Side-chain replacements in a minibinder for a DUF3421 protein

The target is a DUF3421 domain-containing protein from Rhodobacterales.

Target sequence: MMTMTVAAAALLLAPLGADLARAPEVRATPMIRVQAGPDWRMASGGYVPDGAIAQGQENNGEFLYVCAAEAFNGRHVGKVRPGFDGCHYGYGGQEYSTQSYEVMVNNPGYWQQPEYPGAIPNNAFQLGYEADMTPLFLCLAPHNGGYQPGKIGPRTGGCNIGYGGRELTLYDYQVYVY

Starting binder sequence: MSKFDDYPNLTEKQKAELDKLLDKAEENPDFDPEDTELALGILYGMFLNGLSPSEMLKEIKEVLKAIKEYKKSQ

Folding the sequences together gives this model.
Amino acid sequence: MMTMTVAAAALLLAPLGADLARAPEVRATPMIRVQAGPDWRMASGGYVPDGAIAQGQENNGEFLYVCAAEAFNGRHVGKVRPGFDGCHYGYGGQEYSTQSYEVMVNNPGYWQQPEYPGAIPNNAFQLGYEADMTPLFLCLAPHNGGYQPGKIGPRTGGCNIGYGGRELTLYDYQVYVY
Amino acid sequence: MSKFDDYPNLTEKQKAELDKLLDKAEENPDFDPEDTELALGILYGMFLNGLSPSEMLKEIKEVLKAIKEYKKSQ
Repeated sequence: MMTMTVAAAALLLAPLGADLARAPEVRATPMIRVQAGPDWRMASGGYVPDGAIAQGQENNGEFLYVCAAEAFNGRHVGKVRPGFDGCHYGYGGQEYSTQSYEVMVNNPGYWQQPEYPGAIPNNAFQLGYEADMTPLFLCLAPHNGGYQPGKIGPRTGGCNIGYGGRELTLYDYQVYVY
Repeated sequence: MSKFDDYPNLTEKQKAELDKLLDKAEENPDFDPEDTELALGILYGMFLNGLSPSEMLKEIKEVLKAIKEYKKSQ
């Protein structure tokens, strides 16, 4: 049973009404899947397909679903729910929205805590990648009264989420493993 | 040439400041060279979160200590 942790509220929140930056259009990148990981369904414009698996939650109780989108010559893992305009993820200090994305529609893994801040378990599912093919994995972190899906990799230093127009790095998180 | 050249959206001044912070982290007795990539990511993440250089130095020292304690418990 997941224990709710009151997130430290010291972080600055983006002003209400701020527009999210649009991710630059990227060229098509071949989908690389090297294991029997989760199944994905194509979606766009904030749509969440029937059968999507909720893995997070906003502070008001609305479910957040895991998505992955090609952007910045990579594949970035993030969050989507009804009312979003796309898959939301962090990159380079900002929160981006990418209109076309995939949504996770089964749950073959489970959540595991890291051994220390920034650690990634050896059995983490690779669900994305940076432009140089550095792997990205799915993480889940308590933040602002909810649980936020995000990305973690060897260079992120923690669980990176898009939130309030910014990319934040969180050090209290779980990683999605098989 | 900065250790942070592969990290997006940093000015040259910001890279220089982060390089100085990394140098100080590397001087810490708890620092293990195997953890260099992790230290880069942690410093970048703290920068994205808006921590000041002095706050970043304090926090990176605590992280290095936590890693060392974990390795000892193996």

All the structures and binding effects described here come from computation, and none has been measured.

1. What happens with V63E, which puts a charge in the binder's third helix where Val63 packs against Pro117 in a target loop? The replacement is computed to be strongly unfavorable, and the starting design stays. The variant has no reliably predicted binding position. A proline ring offers a nonpolar surface and no hydrogen-bond donor, so a glutamate pressed against it would probably lose water without gaining a partner.

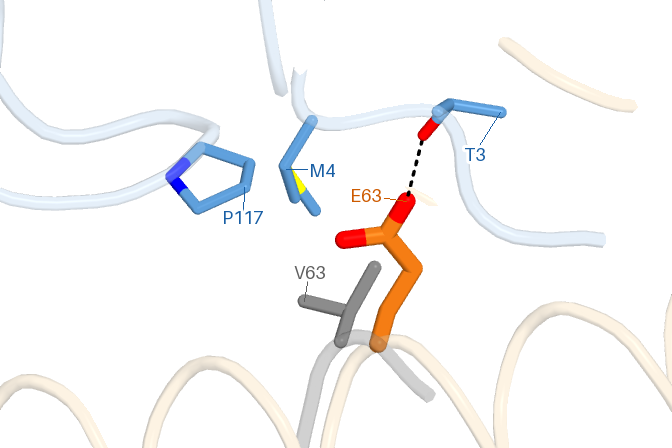
V63E near target Thr3, Met4 and Pro117, with the old side chain in gray, the new one in orange and target residues in blue, as in the other close-ups. Throughout, dashed lines are the polar contacts of just the one model drawn; the text follows the consensus of the predictions, so the two can differ.

2. How does the binder respond to Y44E, given that Tyr44, in its second helix, only grazes the target's Gly92 and Gly93? This is computed to be very unfavorable, and the starting design is kept. The prediction cannot place the variant on the target with confidence. Such light contacts do not explain so large a loss, though the ring may shield nearby backbone or support the binder's fold in a way that a carboxylate cannot.

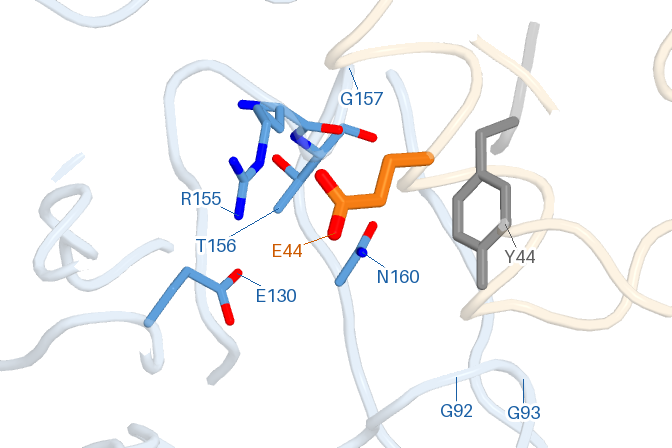
Y44E laid onto the earlier design's pose, with target residues including Gly92, Gly93, Glu130 and Arg155.

3. Does it matter where a side chain branches? L48I exchanges isomers in the second helix, where the binder's Leu48 packs on target Gly93 and Glu167 and hydrogen-bonds through its backbone to Arg166. The change is computed to be favorable, making this the best design so far. Ile48 has the same partners, so the contacts alone do not account for the gain. Branching closer to the backbone may fit this patch more snugly.

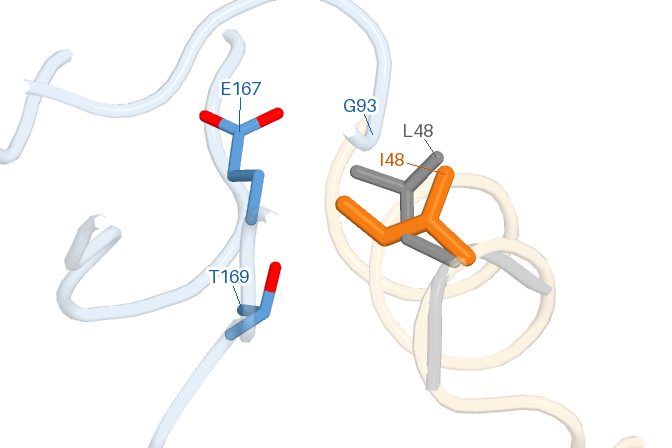
L48I beside target Gly93, Glu167 and Thr169.

4. With Ile48 in place, what does V63I do by adding a carbon to the binder valine that rests on target Pro117? The computed effect is favorable, and the best design so far now carries L48I+V63I. Ile63 stays on Pro117 and also reaches the target's Tyr171, although binder Asn9 stops packing on Gly92. The likely benefit is a nonpolar bridge between the two target rings, which valine is too short to make and glutamate too polar to favor.

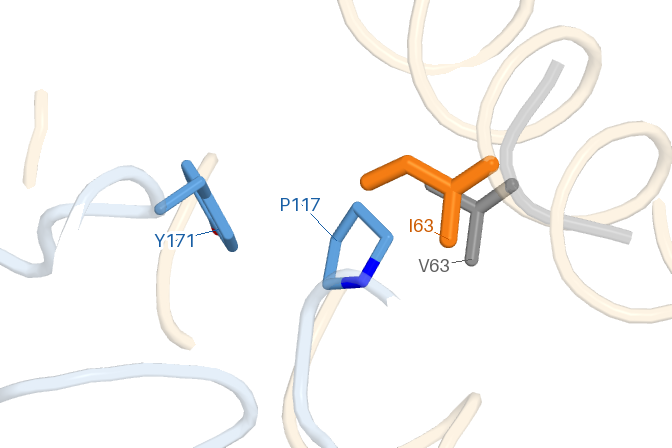
V63I with target Pro117 and Tyr171.

5. What follows from the two charges of Y7R+I48E? The binder's loop residue Tyr7 packs on target Arg155 and hydrogen-bonds to its backbone, while Ile48 lies on Gly93 and Glu167 and bonds through its backbone to Arg166. The pair is computed to be strongly unfavorable and is dropped. Arg7 keeps the tyrosine's contacts but brings a positive charge close to Arg155. Glu48 loses the isoleucine's contacts and sits near the negative Glu167, and binder Ile63 leaves Tyr171. Repulsion is plausible at both sites, but the blame cannot be divided between them.

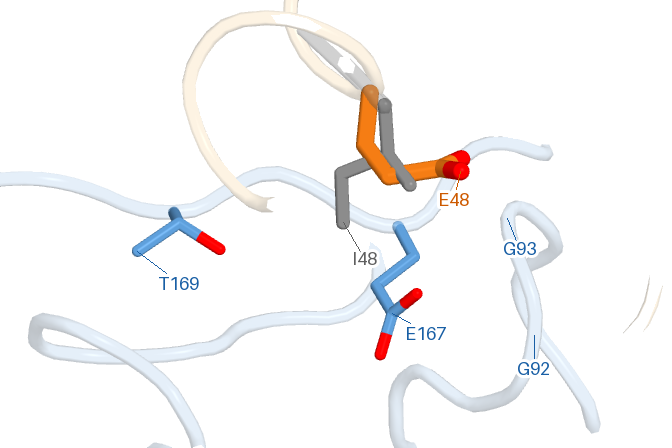
I48E with target Gly92, Gly93, Glu167 and Thr169.

6. How do two binder loops take N9D+G50T? Asn9 hydrogen-bonds to the backbone of target Gly92, and Gly50 just brushes Arg166. Together the replacements are computed to be highly unfavorable, so neither is kept. Asp9 packs on Gly92 without the hydrogen bond, and Thr50 makes no more contact than glycine did. Binder Asn49 also loses its backbone bond to Arg166, and Ile63 its packing on Tyr171. Aspartate lacks the amide's hydrogen-bond donor, while threonine may restrict the turn after the second helix, and either could be responsible.

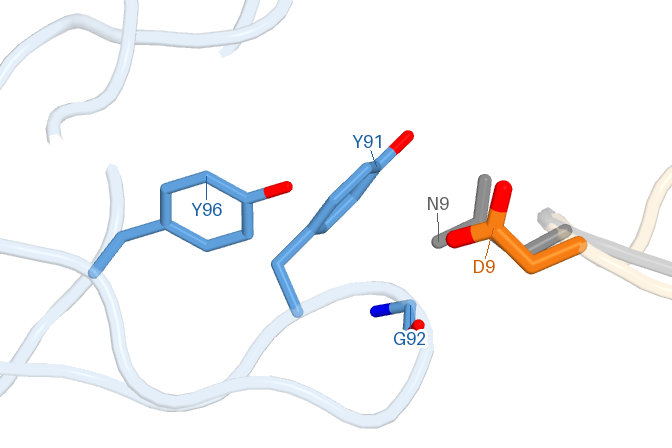
N9D near target Tyr91, Gly92 and Tyr96.

7. What comes of G41L, which adds a side chain where Gly41, in the binder's second helix, lightly touches the target loop at Arg155, Thr156 and Gly157? It is computed to be very unfavorable and is discarded. No dependable bound arrangement emerges. Glycine probably lets the helix lie close to this loop, leaving no room for leucine. A residue with little contact can still matter for the space it leaves.

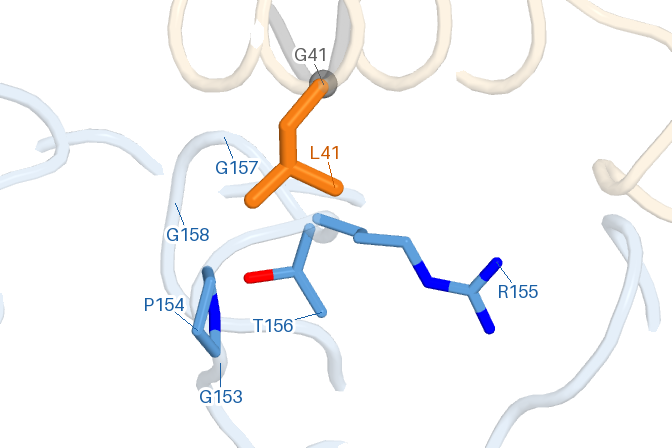
G41L laid onto the earlier design's pose, beside the target stretch from Gly153 to Gly158.

8. Next comes L38Y: what does an aromatic ring do where Leu38, in the same binder helix, packs on target Gly118? The result is computed to be strongly unfavorable, and leucine stays. Yet Tyr38 packs on Tyr116, Pro117 and Gly118 and hydrogen-bonds to the backbone of Pro117, and binder Asn9 regains its packing on Gly92. Ile63, however, loses Tyr171. The added contacts do not explain the outcome, but reaching toward Pro117 may disturb how the third helix sits.

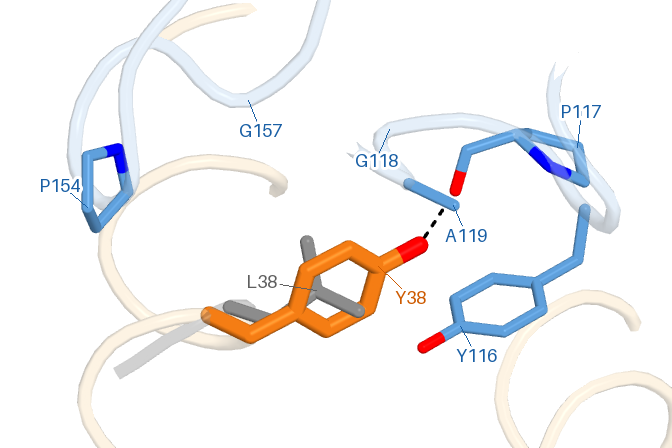
L38Y with target residues including Tyr116, Pro117, Gly118 and Gly157.

9. What about the two glutamines of L38Q+N49Q? Binder Leu38 rests on target Gly118. Asn49, at the end of the second helix, packs on Thr169 in a target strand and hydrogen-bonds to its backbone, while its own backbone bonds to Arg166. This variant is computed to be highly unfavorable and is set aside. Gln38 keeps Gly118 and bonds to the Pro117 backbone. Gln49 retains the bond to Thr169, but shifts its packing to Leu168 and loses Arg166. Elsewhere in the binder, Ala66 meets Pro117, Ile63 leaves it, and Ile42 loses its backbone bond to Tyr171. Either replacement may be the cause, although, as with Tyr38, a new bond to Pro117 comes with disturbed packing at Ile63.

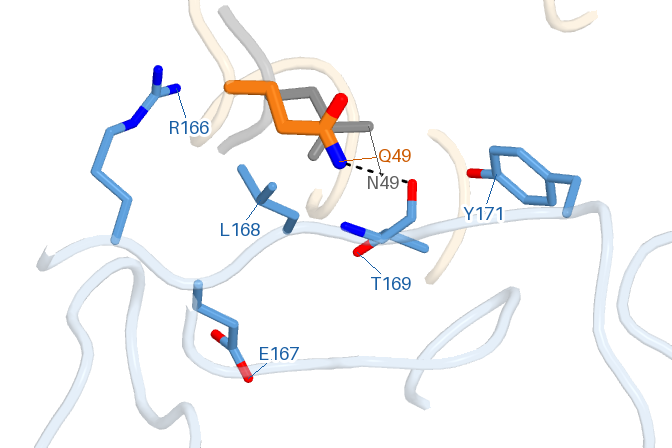
N49Q along the target stretch from Arg166 to Thr169, with Tyr171.

10. How does I48L+N49S fare, restoring the binder's original leucine and shortening its neighbor? Ile48 packs on target Gly93 and Glu167, Asn49 packs on and bonds to Thr169, and the backbone of each bonds to Arg166. The combination is computed to be very unfavorable and is not adopted. Its position on the target becomes uncertain. Leu48 was compatible with a modelled complex in the starting design, so the loss may come from the serine or from loosening adjacent contacts at once.

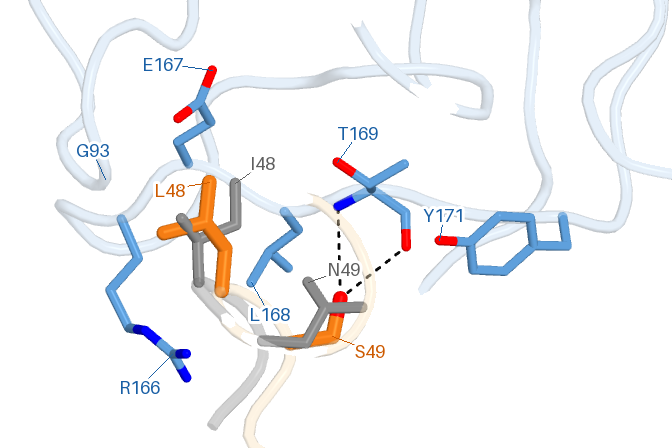
I48L+N49S with target residues including Gly93, Arg166, Glu167 and Thr169.

11. Where does G41S+N49A lead? Binder Gly41 skims the target loop from Arg155 to Gly157, and Asn49 holds Arg166 and Thr169. A strongly unfavorable effect is computed, leaving the best design so far unchanged. The variant has no trustworthy predicted complex. Alanine cannot make a side-chain hydrogen bond to Thr169, and even serine may crowd position 41, as leucine seemed to. This pairing cannot tell those possibilities apart.

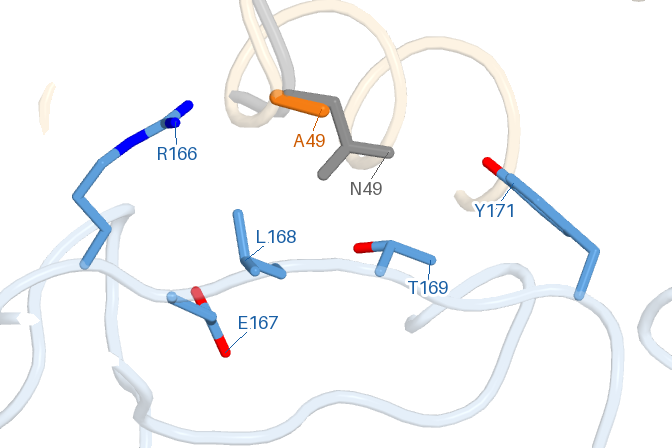
N49A laid onto the earlier design's pose, near target Arg166, Thr169 and Tyr171.

12. What is the effect of E59Q, which removes the charge from Glu59, a residue of the binder's third helix with no lasting target contact? It is computed to be about neutral, and glutamate is retained. Gln59 finds no steady partner either. The two side chains are similar in size, and in this design the charge seems to matter little.

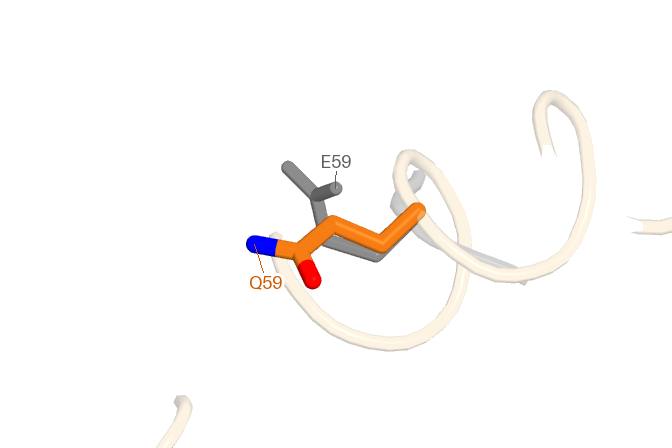
E59Q, with no target residue close enough to be drawn.

13. Consider M46S+G50N: what happens when polar residues replace the binder's Met46, which only grazes target Tyr171 from the second helix, and Gly50, which brushes Arg166? The pair is computed to be highly unfavorable and goes no further. The prediction does not settle on a binding position, and the faint original contacts do not say why. Serine may weaken the helix, or the following turn may need glycine's flexibility. The latter would also fit the variant containing G50T, but position 50 changes alone in neither.

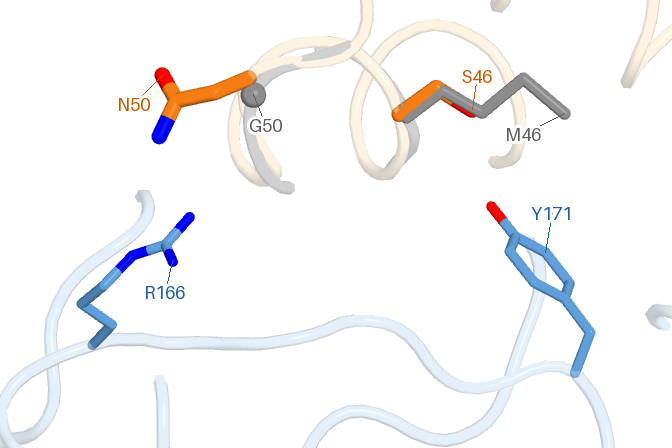
M46S+G50N laid onto the earlier design's pose, with target Arg166 and Tyr171.

14. What does N49S do by itself, shortening the binder asparagine that packs on target Thr169 and bonds to Thr169 and Arg166? It is computed to be unfavorable, though less so than I48L+N49S, and asparagine stays. Ser49 keeps the hydrogen bonds but no longer packs on Thr169. Asparagine's length probably lets it bond and pack together, something neither serine nor glutamine reproduced at Thr169. The comparison also suggests that returning to Leu48 added to the loss in the paired variant.

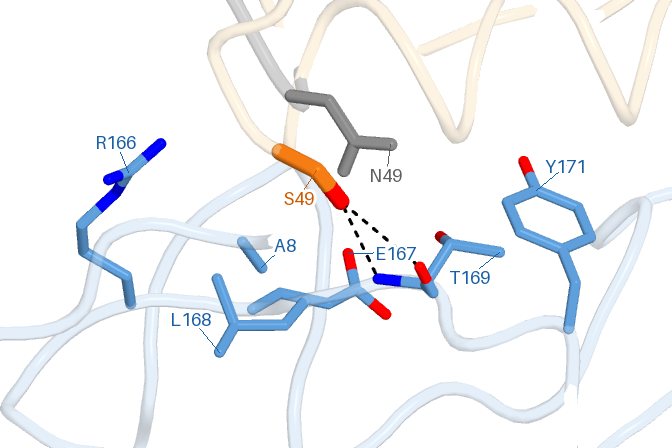
N49S with target residues including Arg166, Leu168, Thr169 and Tyr171.

15. What results from I42V+M46A, which trims two nonpolar side chains in the binder's second helix? Ile42 packs on target Gly157 and bonds through its backbone to Tyr171, which Met46 only grazes. The pair is computed to be favorable and becomes the best design so far. Val42 packs on Tyr171 in place of isoleucine's contacts, and Ala46 has no steady partner. Elsewhere, binder Leu38 gains Gly157, Glu59 gains Tyr171 and Ala66 gains Pro117. Less bulk may let both helices settle closer to the target, though neither replacement can be credited alone. Alanine also suits a helix better than the serine tried at position 46.

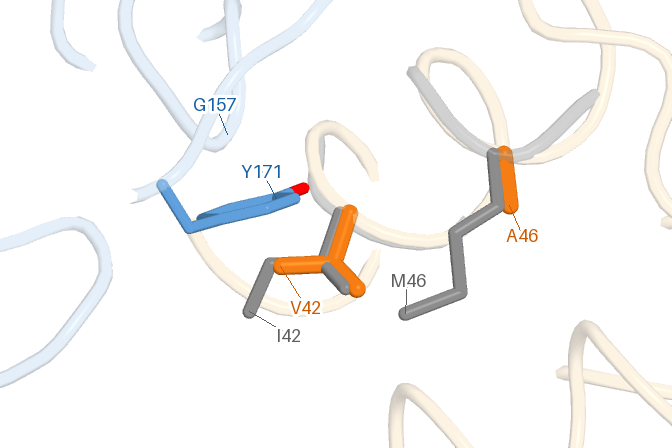
I42V+M46A with target Gly157 and Tyr171.

The best design overall carries I42V+M46A+L48I+V63I. It is computed to be far more favorable than the starting design, and its interface is predicted with confidence.

Final binder sequence: MSKFDDYPNLTEKQKAELDKLLDKAEENPDFDPEDTELALGVLYGAFINGLSPSEMLKEIKEILKAIKEYKKSQ

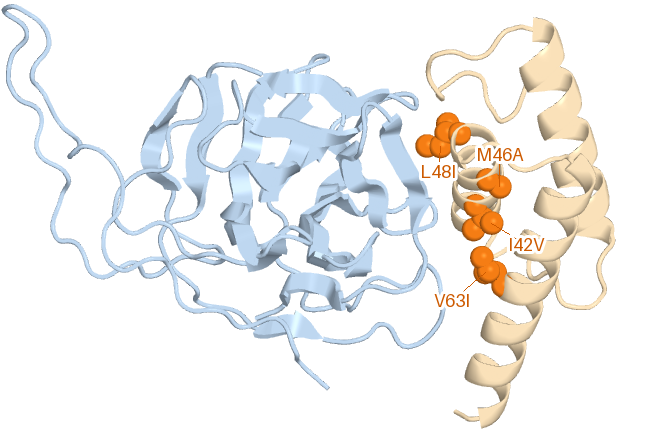
The whole final complex, with the target in pale blue, the binder in pale orange and the side chains that differ from the start as orange spheres.

The predictions favor a binder that lays compact nonpolar side chains against this target's loops. They prefer isoleucine at binder position 63, spanning target Pro117 and Tyr171, and at 48, against Gly93 and Glu167. Leucine suits position 38, over Gly118 and Gly157, and valine at 42 with alanine at 46 suits the region around Tyr171. Binder Glu37 on target Pro154 and Arg155, Ala66 on Pro117, Ile67 on Tyr116, and Tyr70 on Glu115 and Tyr116 extend the modelled interface, although they were never varied.

The favored polar contacts are largely uncharged side chains bonding to target backbone: binder Asn49 to Thr169, Asn9 to Gly92 and Tyr7 to Arg155, the last two tested only in paired replacements. The backbone of binder positions 48 and 49 also holds target Arg166. Despite their light contacts, the binder's Gly41 and Tyr44 appear worth keeping, as does Gly50 on weaker evidence. The predictions argue against glutamate at binder positions 44 and 63, bulk at 41, tyrosine at 38 and a shorter side chain at 49, and probably against like charges beside target Arg155 or Glu167.